# Fitting a nanobody to the S1-like domain of EIF1AD

How do you grip a surface of β-strands and loops where greasy side chains sit among amides and charges? A binder has to cover the nonpolar parts without leaving buried polar groups short of partners. That is the problem posed by this site on the S1-like domain of the probable RNA-binding protein EIF1AD from Caenorhabditis elegans.

Target sequence: TKKRYITNKVGSEFYELVDEDIIAQVRQSRGNNLHEVLDQNGDSYVVSMPTKFRKSVWLRRDQFVVVRPITEGDKVKGEIEYILD

Starting nanobody: EVQLLESGGGEVQPGGSLRLSCAASGFTFSSSGMSWYRQAPGKQREWVSTINRRGKTDYAESVKGRFTISRDNAKNTLYLQMSSLRAEDTAVYYCAKLADLVPTSDGHITVKIYWGQGTLVTVKP

Co-folded model of the target and the binder:
């Protein structure tokens, strides 16, 4: 179907949305690159922050992220794919 | 266009109760998760409570057992029943519609959060 993109405010990055992607707001850190998020449906769960973000990005409370659900995950229900500014 | 309008704030003594309302329009209310946030003077806005589209609720630890979030999908209204109020509950309370995906004219998507104007709750010491 139609491709959809999110861009950062500077316009230097694109993220191509995939249909299963979910927008969520960071609620609190759980340590070990894990974060509790609140998604657009009102559901809360833990997601992982991939290593590509770890050293160069500090994720703040109330910041928004794109989450890709993990269908086989136990305690971790998704992975952060993009951090919105 | 999405609109959120809070009401029901006021002054109250410690231990008292207030019920906040948020009238919503411009979107399909019954399909959205809805939240309350608050911001005390000099502090960052903080999450208070969320109700998902199916009615499941969640609360910040500081308000659990004292506040009750609810929704009336027929009236497009979100509620927060506050009881056992304490001085630290003094804040401007905001109704929020969780992040929305908004298309731009060039075929891209941006993310928007909708906030109400806020309603002030003052708990006298």
């Amino acid at each position: 179907t139609k491709k959809r993109y999110i861009t950062n405010k500077v316009g230097s990055e694109f993220y191509e949305l995939v249909d299963e992607d979910i927008i969520a707001q960071v609620r609190q850190s759980r340590g070990n690159n894990l974060h509790e998020v609140l998604d657009q449906n009102g559901d809360s769960y833990v997601v992982s922050m991939p290593t590509k973000f770890r050293k160069s990005v500090w994720l703040r409370r109330d910041q928004f992220v794109v989450v890709r659900p993990i269908t086989e995950g136990d305690k971790v229900k998704g992975e952060i794919e993009y951090i919105l500014d | 266009e999405v609109q959120l309008l809070e009401s029901g704030g006021g002054e109250v003594q410690p231990g008292g109760s207030l019920r906040l309302s948020c009238a919503a329009s411009g979107f399909t209310f019954s399909s959205s998760g809805m939240s309350w946030y608050r911001q005390a003077p000099g502090k960052q806005r903080e999450w208070v409570s969320t109700i998902n589209r199916r009615g499941k609720t969640d609360y910040a630890e500081s308000v659990k057992g004292r506040f009750t979030i609810s929704r009336d999908n027929a009236k497009n209204t979100l509620y927060l029943q506050m009881s056992s109020l304490r001085a630290e509950d003094t804040a401007v309370y905001y109704c929020a519609k969780l992040a929305d995906l908004v298309p731009t004219s060039d075929g891209h998507i941006t993310v928007k959060i909708y906030w109400g104007q806020g309603t002030l709750v003052t708990v006298k010491p």

All structures and binding changes here come from a prediction model, with nothing measured in the lab. Numbering runs sequentially along each chain and follows no antibody scheme. Target residues are labelled as such, and the rest are the nanobody's. Each step mutates the baseline, meaning the best design so far.

## CDR3 and the nonpolar patch

Step 1 combines Thr110→Val and Val111→Pro in CDR3, and predicted binding is about unchanged. Val111 lies against target Ile23 and Leu84, whereas the proline meets target Phe64 and Leu84. Thr110 has no steady partner, and its replacement only grazes target Thr7. Elsewhere, framework Tyr37 gains a hydrogen bond to target Arg27, while Arg53 loses its backbone bond to target Asn41. The starting design remains the baseline.

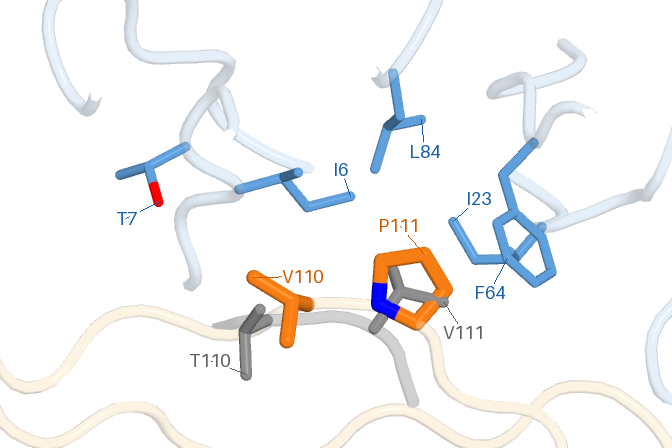
Val111→Pro and Thr110→Val, with old side chains in gray, new ones in orange, and target Ile6, Thr7, Ile23, Phe64 and Leu84 in blue. Each close-up shows one of several predicted models, with close polar atoms joined by dashes; the description keeps to bonds found in a majority of the models.

Step 2 makes Leu101→Met, Ile109→Ser and Val111→Phe, all in CDR3, and ranks about level, so none is kept. Met101 extends beyond target Ile23 to Ile6 and Leu17, and Phe111 adds target Ile6 and Phe64. Ser109 preserves the backbone hydrogen bond with target Tyr5 but gives up isoleucine's packing against target Arg4 and Leu17. These gains and losses may cancel.

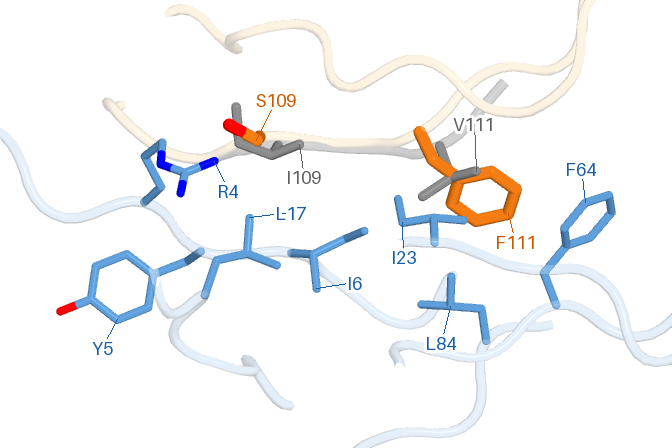
Ile109→Ser and Val111→Phe among target Arg4, Tyr5, Ile6, Leu17, Ile23, Phe64 and Leu84.

With Ala99→Gly, Leu101→Glu and Ile109→Trp in step 3, predicted binding is weaker. In the baseline, Ala99 and Leu101 both cover target Ile23, and Ile109 rests on target Arg4 and Leu17. The model cannot place the mutant reliably. A carboxylate beside a nonpolar patch is a plausible cost, but so are glycine's flexibility and tryptophan's bulk.

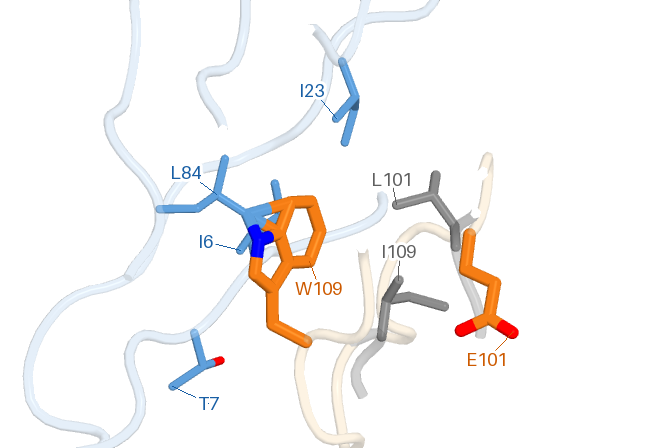
Ile109→Trp and Leu101→Glu near target Ile6, Thr7, Ile23 and Leu84, with the old binder overlaid on the new pose.

## CDR2 and CDR3 along the target's strands

Step 4 pairs Asn52→His in CDR2 with Ile109→Phe, and the design ranks lower. Asn52 normally sits against target Gly42 and hydrogen-bonds to target Asp43, while Ile109 lies along the strand carrying target Tyr5. Rings may fit poorly at either spot, but the new pose is uncertain and neither mutation is tested alone.

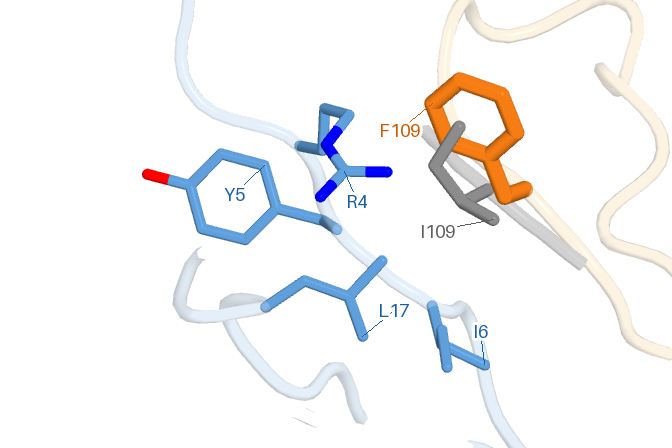
Ile109→Phe beside target Arg4, Tyr5, Ile6 and Leu17.

His108→Gln in CDR3, step 5, leaves predicted affinity much the same. The histidine ring lies against target Tyr5 and Phe14, whereas glutamine hydrogen-bonds to target Thr7. Neighbouring Ile109 also loses its backbone bond with target Tyr5. The new polar contact may offset those losses, and the baseline stays.

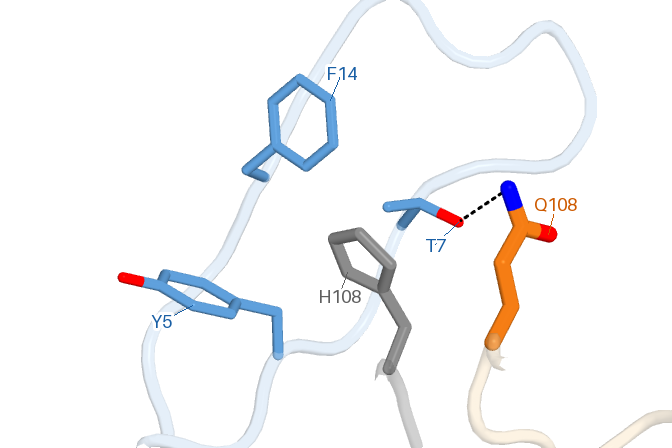
His108→Gln with target Tyr5, Thr7 and Phe14.

Step 6, Leu98→Gly in CDR3, makes no real difference to the ranking and is not kept. Leucine's packing against target Leu38 and Gln40 shrinks to a light touch on the latter, while Ala99 gains a backbone hydrogen bond to that glutamine. The leucine side chain appears dispensable despite its contacts.

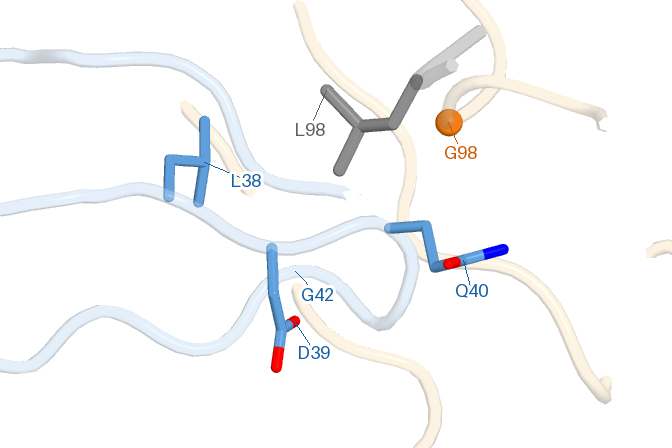
Leu98→Gly next to target Leu38, Asp39, Gln40 and Gly42.

After Thr50→Ile in CDR2, step 7, the nanobody is less likely to bind, by the model. Thr50 fits against target Leu38 and Gly42. Isoleucine is larger and lacks the hydroxyl, so crowding is one possible cause, though there is no dependable pose to check this against.

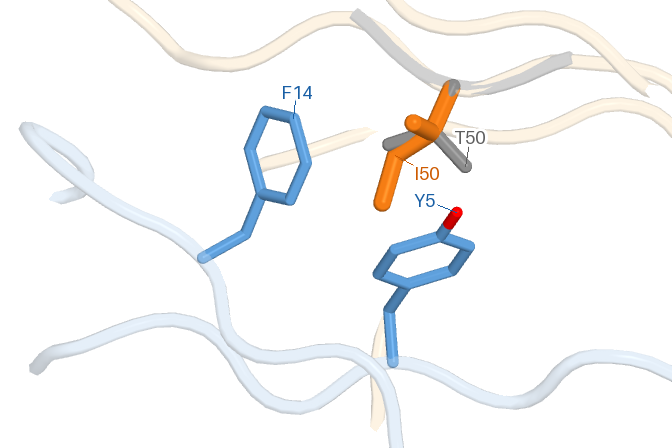
Thr50→Ile with target Tyr5 and Phe14, the old binder superimposed on the new pose.

Step 8 tries Val111→Pro alone, and predicted binding is stronger. Proline retains valine's contacts with target Ile23 and Leu84 and adds target Phe64. Ile109 also settles against target Tyr5, although Tyr37 loses its hydrogen bond to target Gln25. Proline's ring restricts the backbone, which may help present this loop to the nonpolar patch. This design becomes the baseline.

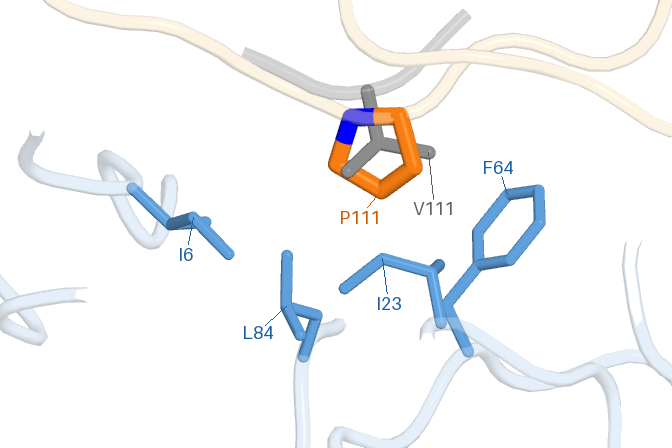
Val111→Pro facing target Ile6, Ile23, Phe64 and Leu84.

## Backbone contacts and the interface rim

Step 9 introduces Arg53→Ile in CDR2, and predicted affinity is higher. Both residues lie against target Asn41 and share a backbone hydrogen bond with it, so the local contacts do not explain the gain. Further off, Ala99 picks up a backbone hydrogen bond to target Gln40, perhaps reflecting a small shift in seating. Ile53 is carried forward with Pro111.

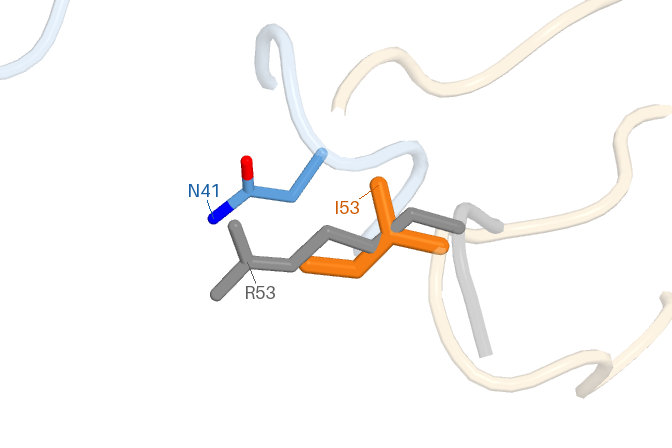
Arg53→Ile alongside target Asn41.

Thr110→Val on its own, step 10, ranks lower and is dropped. Neither side chain holds a steady contact, so the effect looks indirect. His108 moves from target Tyr5 toward target Thr7 and Asn8, and Ile109 loses its backbone bond with target Tyr5. In hindsight, this valine may have masked the proline's benefit in step 1.

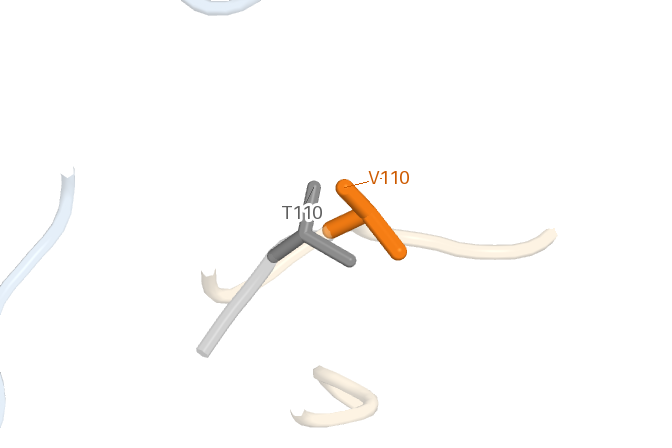
Thr110→Val, with no target residue near enough to draw.

Step 11 brings Ile109→Leu and Lys112→Thr into CDR3, and predicted binding is slightly stronger. Leu109 keeps the packing against target Arg4 and the baseline's backbone bonds with target Tyr5 and Thr7. It gives up packing against target Tyr5 and Ile6, and Leu101 now reaches the latter. Position 112 only brushes target Phe64 either way. Both mutations join the baseline, and the small gain cannot be assigned to one.

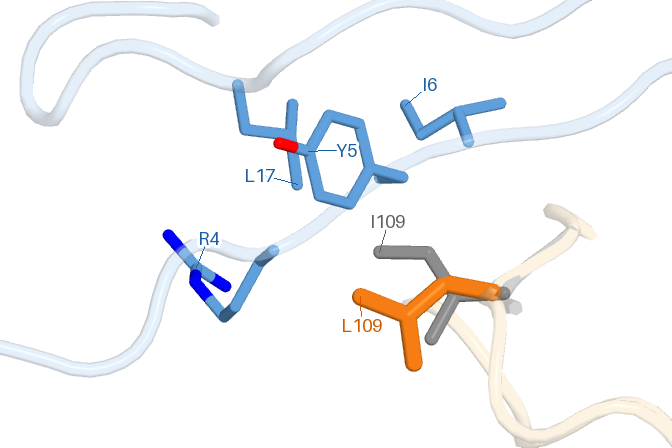
Ile109→Leu with target Arg4, Tyr5, Ile6 and Leu17.

With Lys56→Ser in CDR2, step 12, the model finds binding about as likely as before. Neither residue makes a lasting contact with the target, which fits the indifference. A new hydrogen bond from framework Gln44 to target Arg61 brings no evident benefit, and Lys56 stays.

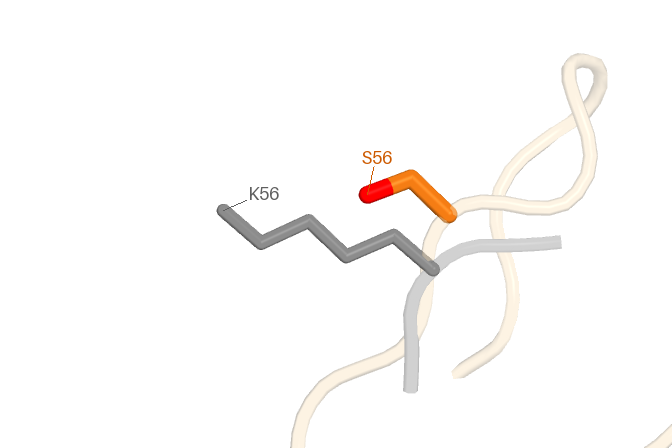
Lys56→Ser, shown without target residues because none is close.

## CDR3 across the strand surface

Step 13 combines His108→Phe, Thr110→Val and Pro111→Val, and predicted affinity holds roughly steady. Phe108 covers target Tyr5, Thr7 and Phe14 as histidine does, and position 110 still only skims target Thr7. Val111 keeps target Phe64 and Leu84 and reaches target Ile23, which proline misses in this baseline. Steps 8 and 10 would suggest a loss, so Phe108 or the changed background may compensate. The baseline is unchanged.

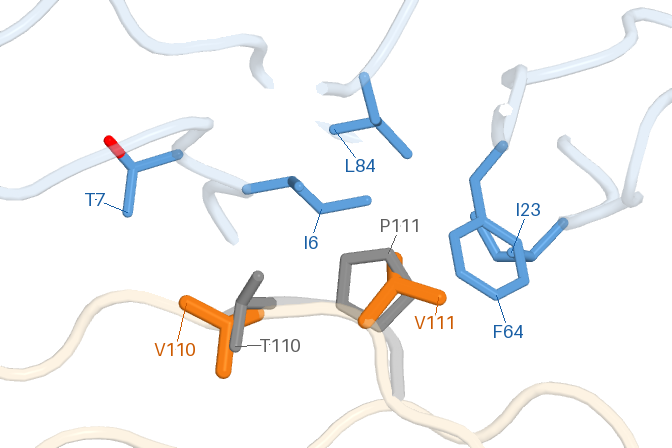
Pro111→Val and Thr110→Val near target Ile6, Thr7, Ile23, Phe64 and Leu84.

Step 14 makes Leu98→Gly, Ala99→Pro and His108→Gly, and the design ranks higher. Ala99 has no steady contact in this baseline, but Pro99 nestles against target Ile23, Ala24, Gln25, Leu38, Asp39 and Phe64. Tyr37 also regains its hydrogen bond to target Gln25. The glycines make only glancing contacts, giving up Leu98's packing against target Gln40 and His108's against target Tyr5, Thr7 and Phe14. The contacts suggest a role for proline, perhaps with Gly98 making room, but no variant isolates it. All three mutations are kept.

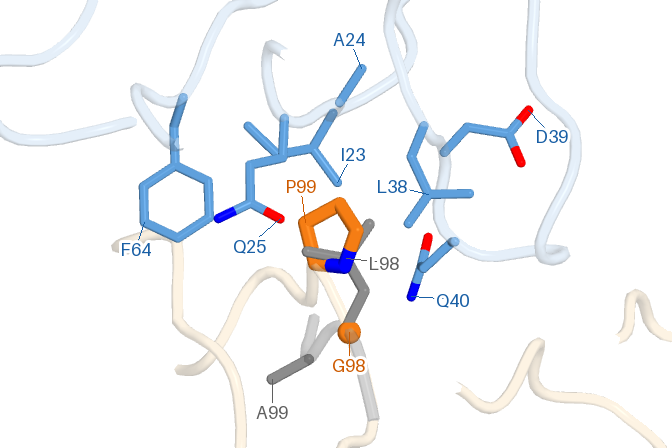
Ala99→Pro and Leu98→Gly with target Ile23, Ala24, Gln25, Leu38, Asp39, Gln40 and Phe64, the old binder laid over the new pose.

## The whole interface

The best design is the one from step 14, carrying Arg53→Ile, Leu98→Gly, Ala99→Pro, His108→Gly, Ile109→Leu, Val111→Pro and Lys112→Thr. It ranks far higher than the start, and the model is moderately confident of its interface.

Final nanobody: EVQLLESGGGEVQPGGSLRLSCAASGFTFSSSGMSWYRQAPGKQREWVSTINIRGKTDYAESVKGRFTISRDNAKNTLYLQMSSLRAEDTAVYYCAKGPDLVPTSDGGLTPTIYWGQGTLVTVKP

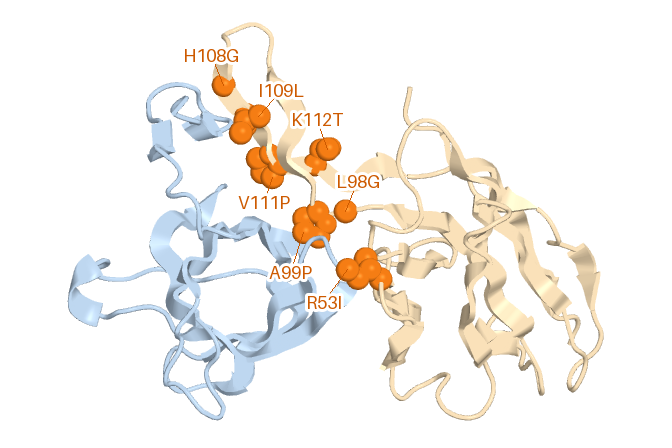
The final complex, with the target in pale blue, the nanobody in pale orange and side chains that differ from the start as orange spheres.

The predictions favor nonpolar CDR3 side chains over target Ile23, Phe64 and Leu84. Pro99, Leu101, Pro111 and Ile113 supply that cover. Proline at 111 helps when tested alone, although valine is tolerated in another combination. At 109, an aliphatic residue such as leucine suits the model, its backbone pairing with target Tyr5 and Thr7. Positions 98 and 108 can do without side chains in the final combination.

Around target Asn41, Gly42 and Asp43, the favored arrangement is small, polar Thr50 and Asn52 beside Ile53, with Arg54 forming a salt bridge to target Asp43. Nearby, Gly33 and Asp100 hydrogen-bond to target Gln40, Tyr37 bonds to target Gln25, and Trp47 and Asp58 engage target Arg27.

The predictions argue against isoleucine at 50 and against valine at 110 as a lone change. They also disfavor the combinations that put an aromatic ring at 109 alongside either His52 or Gly99 and Glu101, though the culprit in each is unresolved.